Researcher: The target is restriction endonuclease subunit S from Bacteroidaceae, possibly a single domain of it: MGKPNVRIAECLECTSSTLQESEVSEVGTYPVYGANGIVGYLDSYNTSDEAIIYIVKDGSGVGSVAYVKGRCSATGTLNILTAQKDYSLQFLYYLLKVFNYDPYKTGMAIPHIYFKDYGKTKIFCPSYNVQLLYARMLVAIDTKLLTEEKYLYRLNCQKQYLLRQMFI

The starting nanobody, numbered sequentially along its chain, is: QVQLAESGGGLVQPGGSLRLSCSASGGIFSIDDVGWYRQAPGKQRELVASIGSNPEFGTNYADSVKGRFTISRDNVEKRVYLEMNNLKPEDTAVYYCNAIKDLKLYWGQGTQVTVSS

The two are predicted to dock like this:
């Protein structure tokens, strides 16, 4: 990576939600995300119909980052991040996945992070065109990893089946 | 070395449609990501759309073409297509196919698209 040149808060806009898991249904048009992924559905949404990054701001999963496309809602355990002009949200997602949140964690019993704190950290952002290229390359790698993980899972299932047929 | 071949460019009136096609030596299955770039005279080359080996995971569009252009990957015909609908004069450019294979970039020769009344 090159020399840090921009603060996270200059690349991303942060919003938050008051939506609680108790308000969420098992059925609905749009997914609702919490700290551990999809927690239910609603017929409404509190995000745009474009992609977002969400980050867990509270609890044992604090600092976990996800990239989500489409209309959805986030519960109050998440920060919702969207890209500022001239920044690729997908590129920033990969950058945030390797970002170290430990210095920004507060609270001993229940750790918390705040965008006002980690947003001040400088990161390296290349030109917009280079951001897009890195995002394309990283997505290509992730796609290959998912394919290999599915194949490995299938092989393991085959192995377990054969072991059971041979010895039971 | 990957070699790319583009086709489908031409002259079209505003509001018209074109379909660009890209193929690769060794087949499109071996390509990790295919993108379409365009460059108008005096402007920087810009990404128009891209599609990975899993389209659900890695399909992107420039804001200026969302809703009008569609990128797709046809594993039977072994091609990547860019469907361009409701074309506007500002879409006039040379369009380049671009491929990523094993973290290397490959470029086609380009095909001219001209939108003019």
């Amino acid at each position: 990576m090159g020399k840090p040149n921009v603060r996270i808060a200059e690349c991303l806009e942060c919003t938050s939600s008051t939506l609680q898991e108790s308000e969420v249904s098992e059925v609905g048009t749009y997914p609702v995300y919490g700290a551990n992924g999809i927690v239910g559905y609603l017929d409404s949404y509190n995000t745009s119909d474009e992609a977002i990054i969400y980050i867990v701001k509270d609890g044992s999963g604090v600092g976990s980052v996800a990239y989500v496309k489409g209309r959805c809602s986030a519960t109050g355990t998440l920060n919702i991040l969207t890209a500022q002009k001239d920044y690729s949200l997908q590129f920033l997602y990969y950058l945030l996945k390797v970002f170290n949140y430990d210095p920004y964690k507060t609270g001993m019993a229940i750790p918390h992070i705040y965008f006002k704190d980690y947003g001040k950290t400088k990161i390296f952002c290349p030109s917009y065109n280079v951001q897009l290229l890195y995002a394309r390359m990283l997505v290509a790698i992730d796609t290959k990893l998912l394919t290999e993980e599915k194949y490995l899972y299938r092989l393991n299932c085959q192995k377990q089946y054969l072991l059971r047929q041979m010895f039971i | 070395q990957v070699q790319l071949a583009e086709s489908g460019g031409g002259l079209v009136q505003p509001g018209g449609s074109l379909r660009l096609s890209c193929s690769a030596s060794g087949g499109i299955f071996s390509i990790d990501d295919v993108g379409w770039y365009r460059q108008a005279p005096g402007k920087q080359r810009e990404l128009v759309a891209s599609i990975g080996s899993n389209p659900e995971f890695g399909t992107n569009y420039a804001d200026s073409v969302k809703g009008r252009f569609t990128i797709s990957r046809d594993n039977v015909e072994k091609r990547v297509y860019l469907e361009m609908n409701n074309l506007k004069p500002e879409d006039t450019a040379v369009y380049y196919c671009n491929a990523i294979k094993d973290l290397k970039l490959y470029w086609g020769q380009g095909t001219q698209v001209t939108v003019s009344s």

Modeller: All structures here are computer models, and every effect on binding is predicted from them rather than measured.

Researcher: The first trial is T59E, in the binder's CDR2. What does it do?

Modeller: T59 makes a backbone hydrogen bond with the target's K69. The swap is predicted to be tolerated, with no real change, so the starting design remains the parent for the next trial. Glutamate keeps the bond, which probably depends little on this side chain.

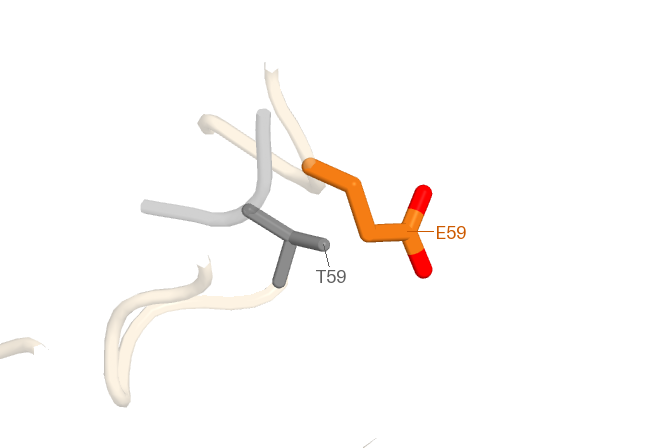
T59E, with the old side chain gray and the new one orange; target residues, blue in these close-ups, are too distant to appear here. Each close-up shows one of several predicted models, with close polar atoms joined by dashes; only those that persist from model to model count as bonds in the text.

Researcher: What about D33E+N98Q?

Modeller: Both binder residues hold the target's helical R136: D33 in CDR1 by packing and a salt bridge, N98 in CDR3 by a hydrogen bond. The modelled interface deteriorates sharply, and the pair is dropped. No reliable binding arrangement emerges. Each swap keeps the chemistry but adds a carbon, so reach may matter around this arginine, though either could be responsible.

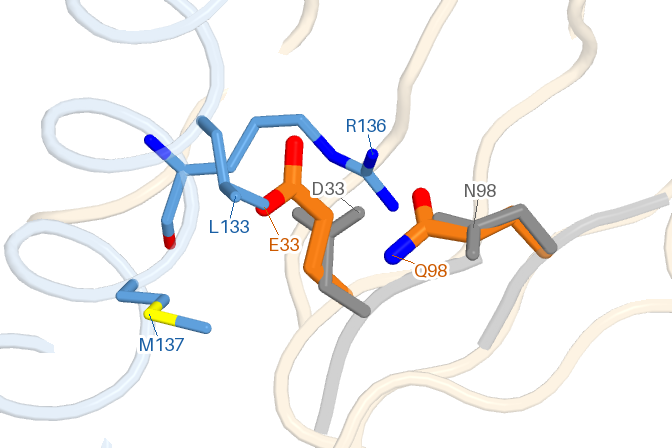
D33E+N98Q overlaid on the parent's pose, beside target L133, R136 and M137.

Researcher: And I31A+E56I?

Modeller: Neither I31 in CDR1 nor E56 in CDR2 touches the target consistently. The variant is predicted to bind better and becomes the parent. A31 still has no regular partner, but I56 rests against the target's Y67. The binder's N54 gains contact with target V139, and its F57 with target Q90 and Y93, while its S50 eases off R136. A nonpolar side chain plausibly suits the tyrosine ring and helps seat CDR2, but the two swaps cannot be separated.

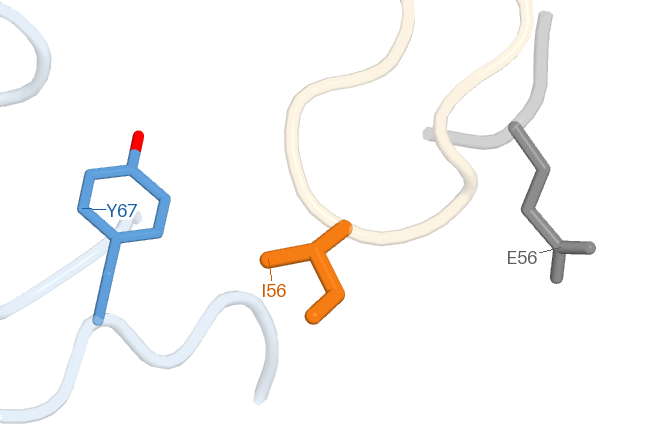
E56I beside target Y67, with the old binder overlaid on the new pose.

Researcher: What happens with I100A?

Modeller: I100, in CDR3, lies against the target's R136 and M137. Trimming it is predicted to be highly damaging, so isoleucine stays. The model cannot place the variant with confidence. Alanine presumably leaves a gap over the methionine and the arginine's hydrocarbon stem.

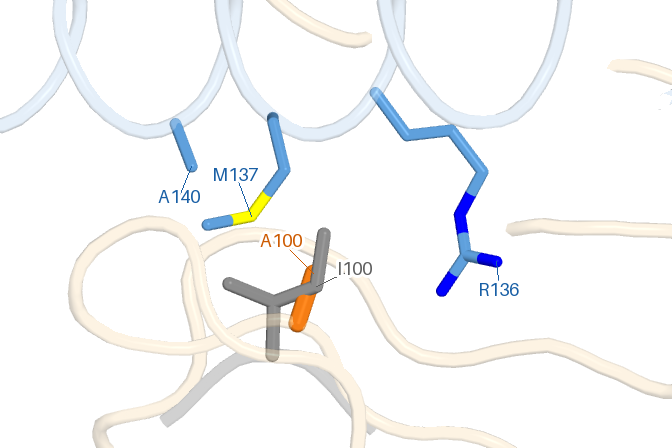
I100A overlaid on the parent's pose, near target R136, M137 and A140.

Researcher: How does I100M+L103K fare?

Modeller: Alongside I100, the binder's L103 covers target A140, I141 and K144. This pair is predicted to weaken binding greatly and is discarded. Its placement on the target is uncertain. Lysine would bring positive charge to a largely nonpolar patch beside another lysine, and flexible methionine may fit less snugly than isoleucine. Either could explain the result.

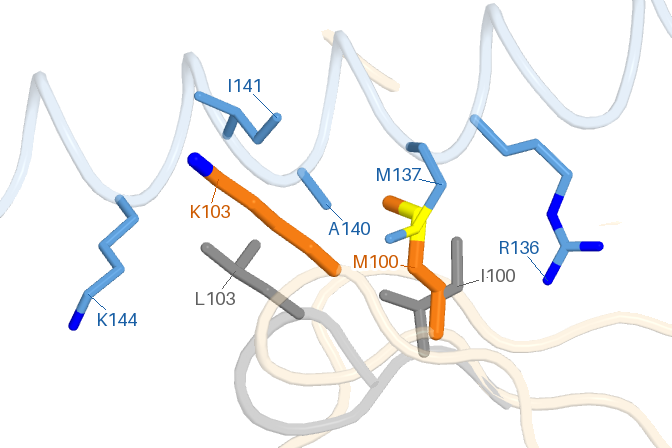
I100M+L103K overlaid on the parent's pose, facing target R136, M137, A140, I141 and K144.

Researcher: What of G35A+S53A?

Modeller: G35 in CDR1 only grazes the target's R136, and S53 in CDR2 just brushes its T143. Predicted binding is essentially unchanged, and the parent stands. A35 now leans on R136, while A53 remains marginal. However, the binder's N54 loses its packing with target V139, as does its I56 with Y67, so gains and losses may cancel.

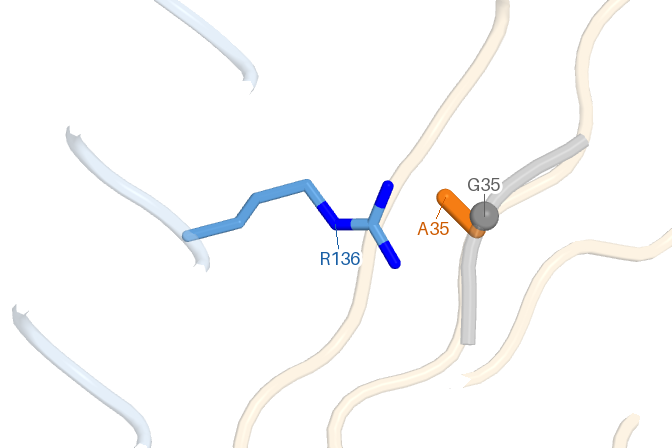
G35A next to target R136.

Researcher: And G35D+N54Y?

Modeller: Besides that glancing glycine, this replaces N54 in CDR2, which sits against target V139 and hydrogen-bonds to T143. The modelled interaction gets much weaker, so neither swap is kept. There is no trustworthy pose to inspect. Aspartate might seem a natural partner for R136, but the site may only have room for something as small as alanine. Equally, tyrosine may be too large to reproduce the asparagine's bond.

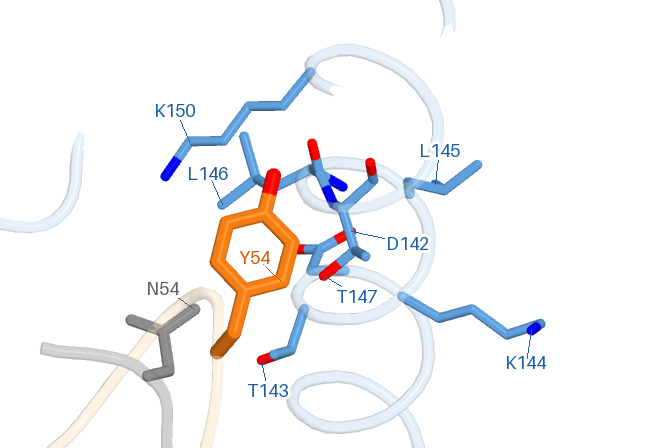
N54Y overlaid on the parent's pose, near target residues including T143, L146 and T147.

Researcher: What does F57M do?

Modeller: F57, in CDR2, nestles among the target's Y67, Q90, Y93, Y94 and V139. The modelled interface improves, and M57 is carried forward. Methionine keeps most of that packing, although Y94 drops out in this model, and a backbone hydrogen bond to Q90 appears. A flexible nonpolar chain may let the loop settle into this tyrosine-rich site more comfortably than a rigid ring does.

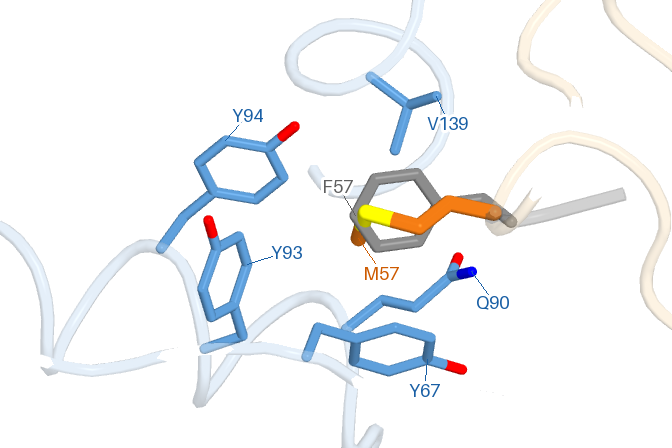
F57M among target Y67, Q90, Y93, Y94 and V139.

Researcher: How about T59Y?

Modeller: The binder's T59 still has its backbone bond to target K69. With tyrosine, the design is predicted to bind far worse, so threonine is retained. The complex no longer takes a dependable shape. Since glutamate is tolerated here in the starting design, the bulky ring may be the difficulty, but the contacts do not show why.

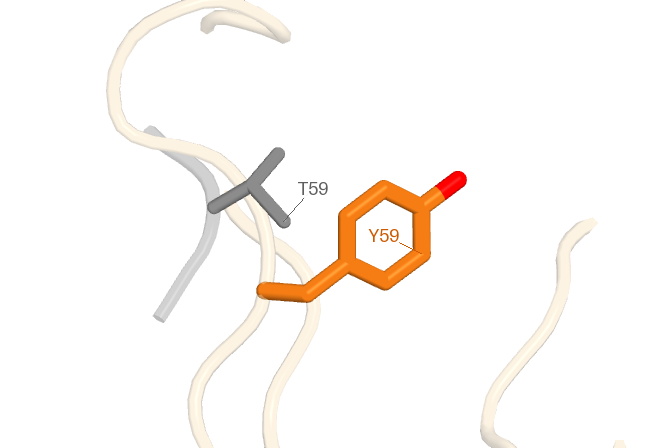
T59Y, with no target residue near enough to be drawn.

Researcher: What comes of N98T+L103I?

Modeller: In CDR3, N98 hydrogen-bonds to target R136, and L103 touches target I141. Together the swaps are predicted to be severely damaging, and the parent is unchanged. Both contacts survive, though the binder's L105 loses touch with target M137. Both new side chains branch close to the backbone and might distort the loop, but the contacts hardly explain so large a drop.

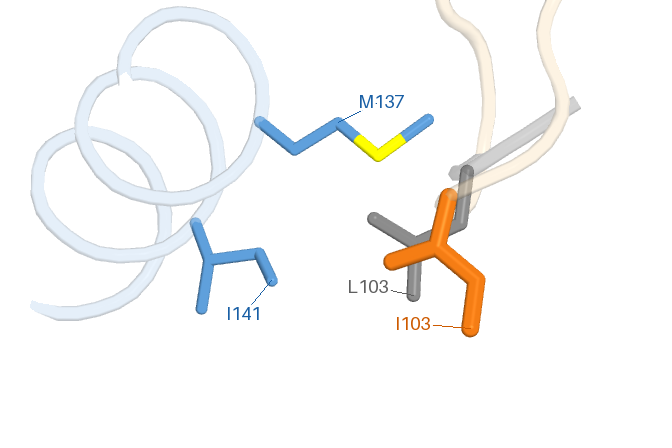
L103I near target M137 and I141.

Researcher: And D102N?

Modeller: D102, in CDR3, has no persistent partner in the parent, although it forms a salt bridge with target K144 in the starting design. The modelled interface deteriorates greatly, so aspartate stays. N102 finds no lasting contact either. Elsewhere, the binder's K66 loses its salt bridge to target E50, and its L105 comes away from M137. The negative charge may help near K144 even without a fixed pairing.

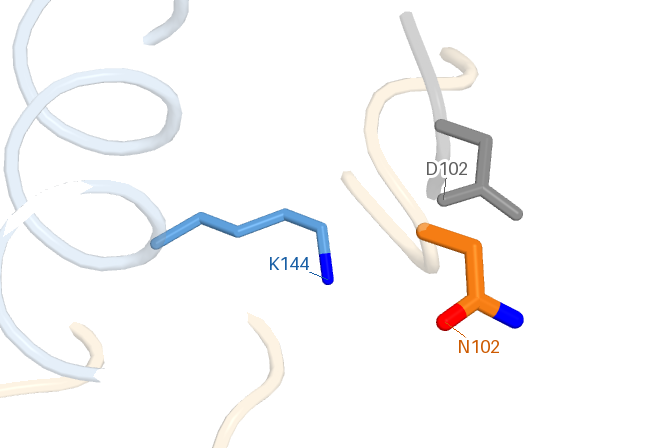
D102N near target K144.

Researcher: What about F29D+S50N?

Modeller: F29 in CDR1 makes no consistent contact, and S50 in CDR2 only skims target R136. This pair is predicted to be advantageous and gives the new parent. N50 packs against R136, and the binder's D32 now also lies against target K144, while D29 has no regular partner. Asparagine may fill space beside the arginine, and extra negative charge may suit this basic face. Neither swap can be credited alone.

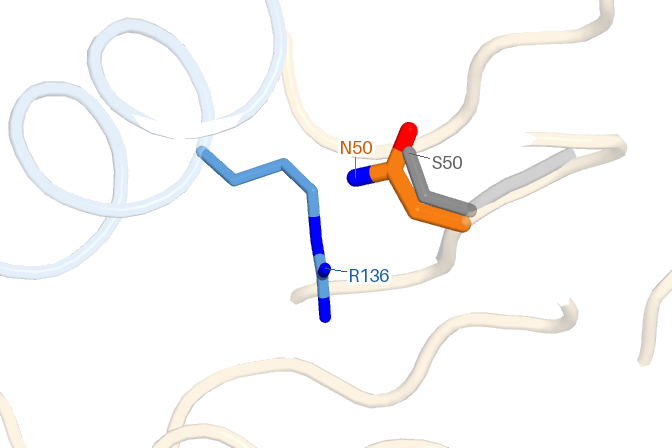
S50N beside target R136.

Researcher: How does N50F+I100F turn out?

Modeller: The binder's N50 and I100 both rest on target R136, with I100 also reaching M137. Predicted binding weakens drastically, and the pair is set aside. The model settles on no convincing arrangement. Aromatic rings can stack on arginine, but one or both probably crowd this already enclosed residue.

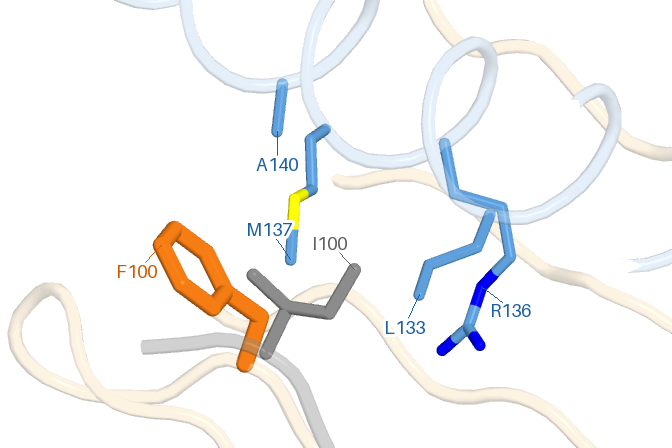
I100F overlaid on the parent's pose, near target L133, R136, M137 and A140.

Researcher: And V34T+G35P?

Modeller: Both CDR1 residues make only faint contact with target R136. The variant is predicted to bind much worse and is not kept. How it would dock is unclear. Proline restricts the backbone and removes a hydrogen-bond donor, while threonine adds polarity where a nanobody usually has an inward-facing side chain. Either might disturb the support for the binder's nearby D33.

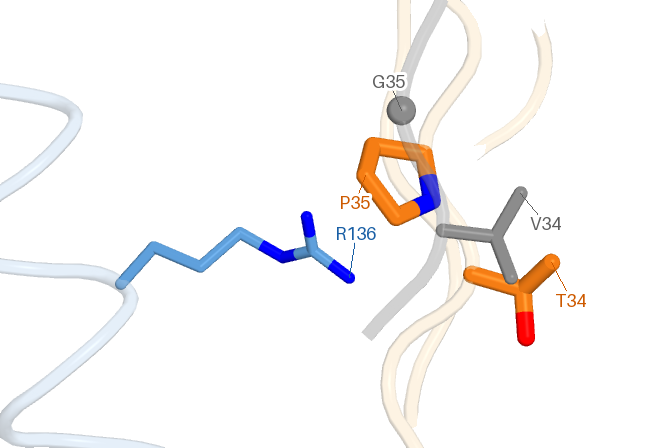
V34T+G35P near target R136.

Researcher: What happens with N50L+L105F?

Modeller: N50 lies against target R136, and L105 in CDR3 against target L133 and M137. The modelled interaction becomes far weaker, so the parent stands. Both new residues keep those partners, and the binder's M57 and L103 even gain contact with target R136 and A140, respectively. But its D32 loses both packing and salt bridge with K144, and its framework L47 leaves R136. The added nonpolar bulk may shift the binder, at a cost that new packing cannot repay.

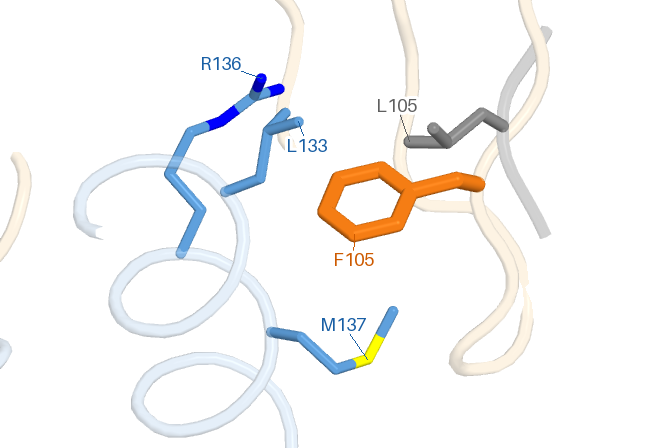
L105F near target L133, R136 and M137.

Researcher: And N98S?

Modeller: The binder's N98 supplies a hydrogen bond to target R136. Serine is predicted to be tolerated without a clear gain, so asparagine remains. S98 keeps the bond, suggesting that a small polar side chain suffices. The binder's L105 again loses target M137, so that loss alone is unlikely to explain the large drops with N98T+L103I and D102N.

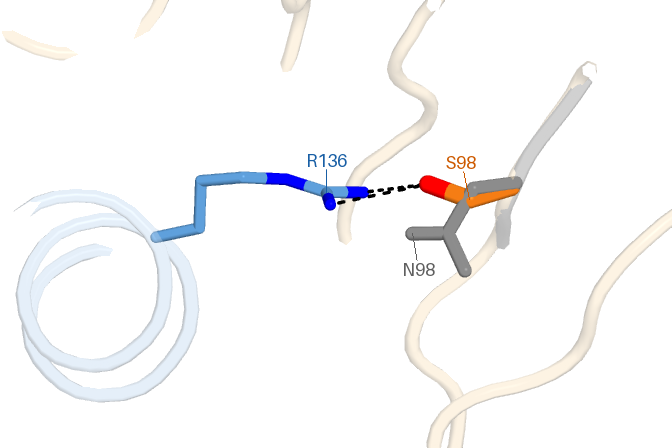
N98S beside target R136.

Researcher: Which design is best overall?

Modeller: The one carrying F29D+I31A+S50N+E56I+F57M. It is predicted to bind far better than the start, with a confidently modelled interface. Its sequence is: QVQLAESGGGLVQPGGSLRLSCSASGGIDSADDVGWYRQAPGKQRELVANIGSNPIMGTNYADSVKGRFTISRDNVEKRVYLEMNNLKPEDTAVYYCNAIKDLKLYWGQGTQVTVSS

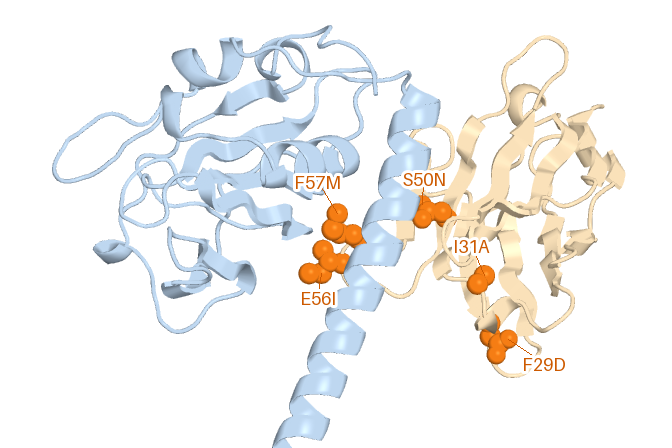
The final complex, with the target pale blue, the binder pale orange and the side chains changed from the start as orange spheres.

Researcher: What does this target want from a binder?

Modeller: The predictions favor a close fit around the target's R136. The binder supplies a salt bridge from D33, hydrogen bonds from Y37 and a small polar residue at 98, and packing from L47, N50 and I100. Along the same helix, they favor the aliphatic I100, L103 and L105 over target L133, M137 and I141, with acidic D32 and D102 facing target K144.

In CDR2, they favor flexible, nonpolar M57 in the target's tyrosine-rich site. The best design also has I56 against target Y67, N54 bonded to target T143, and a backbone bond from T59 to target K69.

The clearest things to avoid, according to single swaps, are shrinking binder residue 100 to alanine, neutralizing 102 and putting tyrosine at 59. With less certainty, the paired swaps argue against lengthening 33 or 98, large nonpolar groups at 50, rings at 54, 100 or 105, positive charge at 103, and aspartate or proline at 35.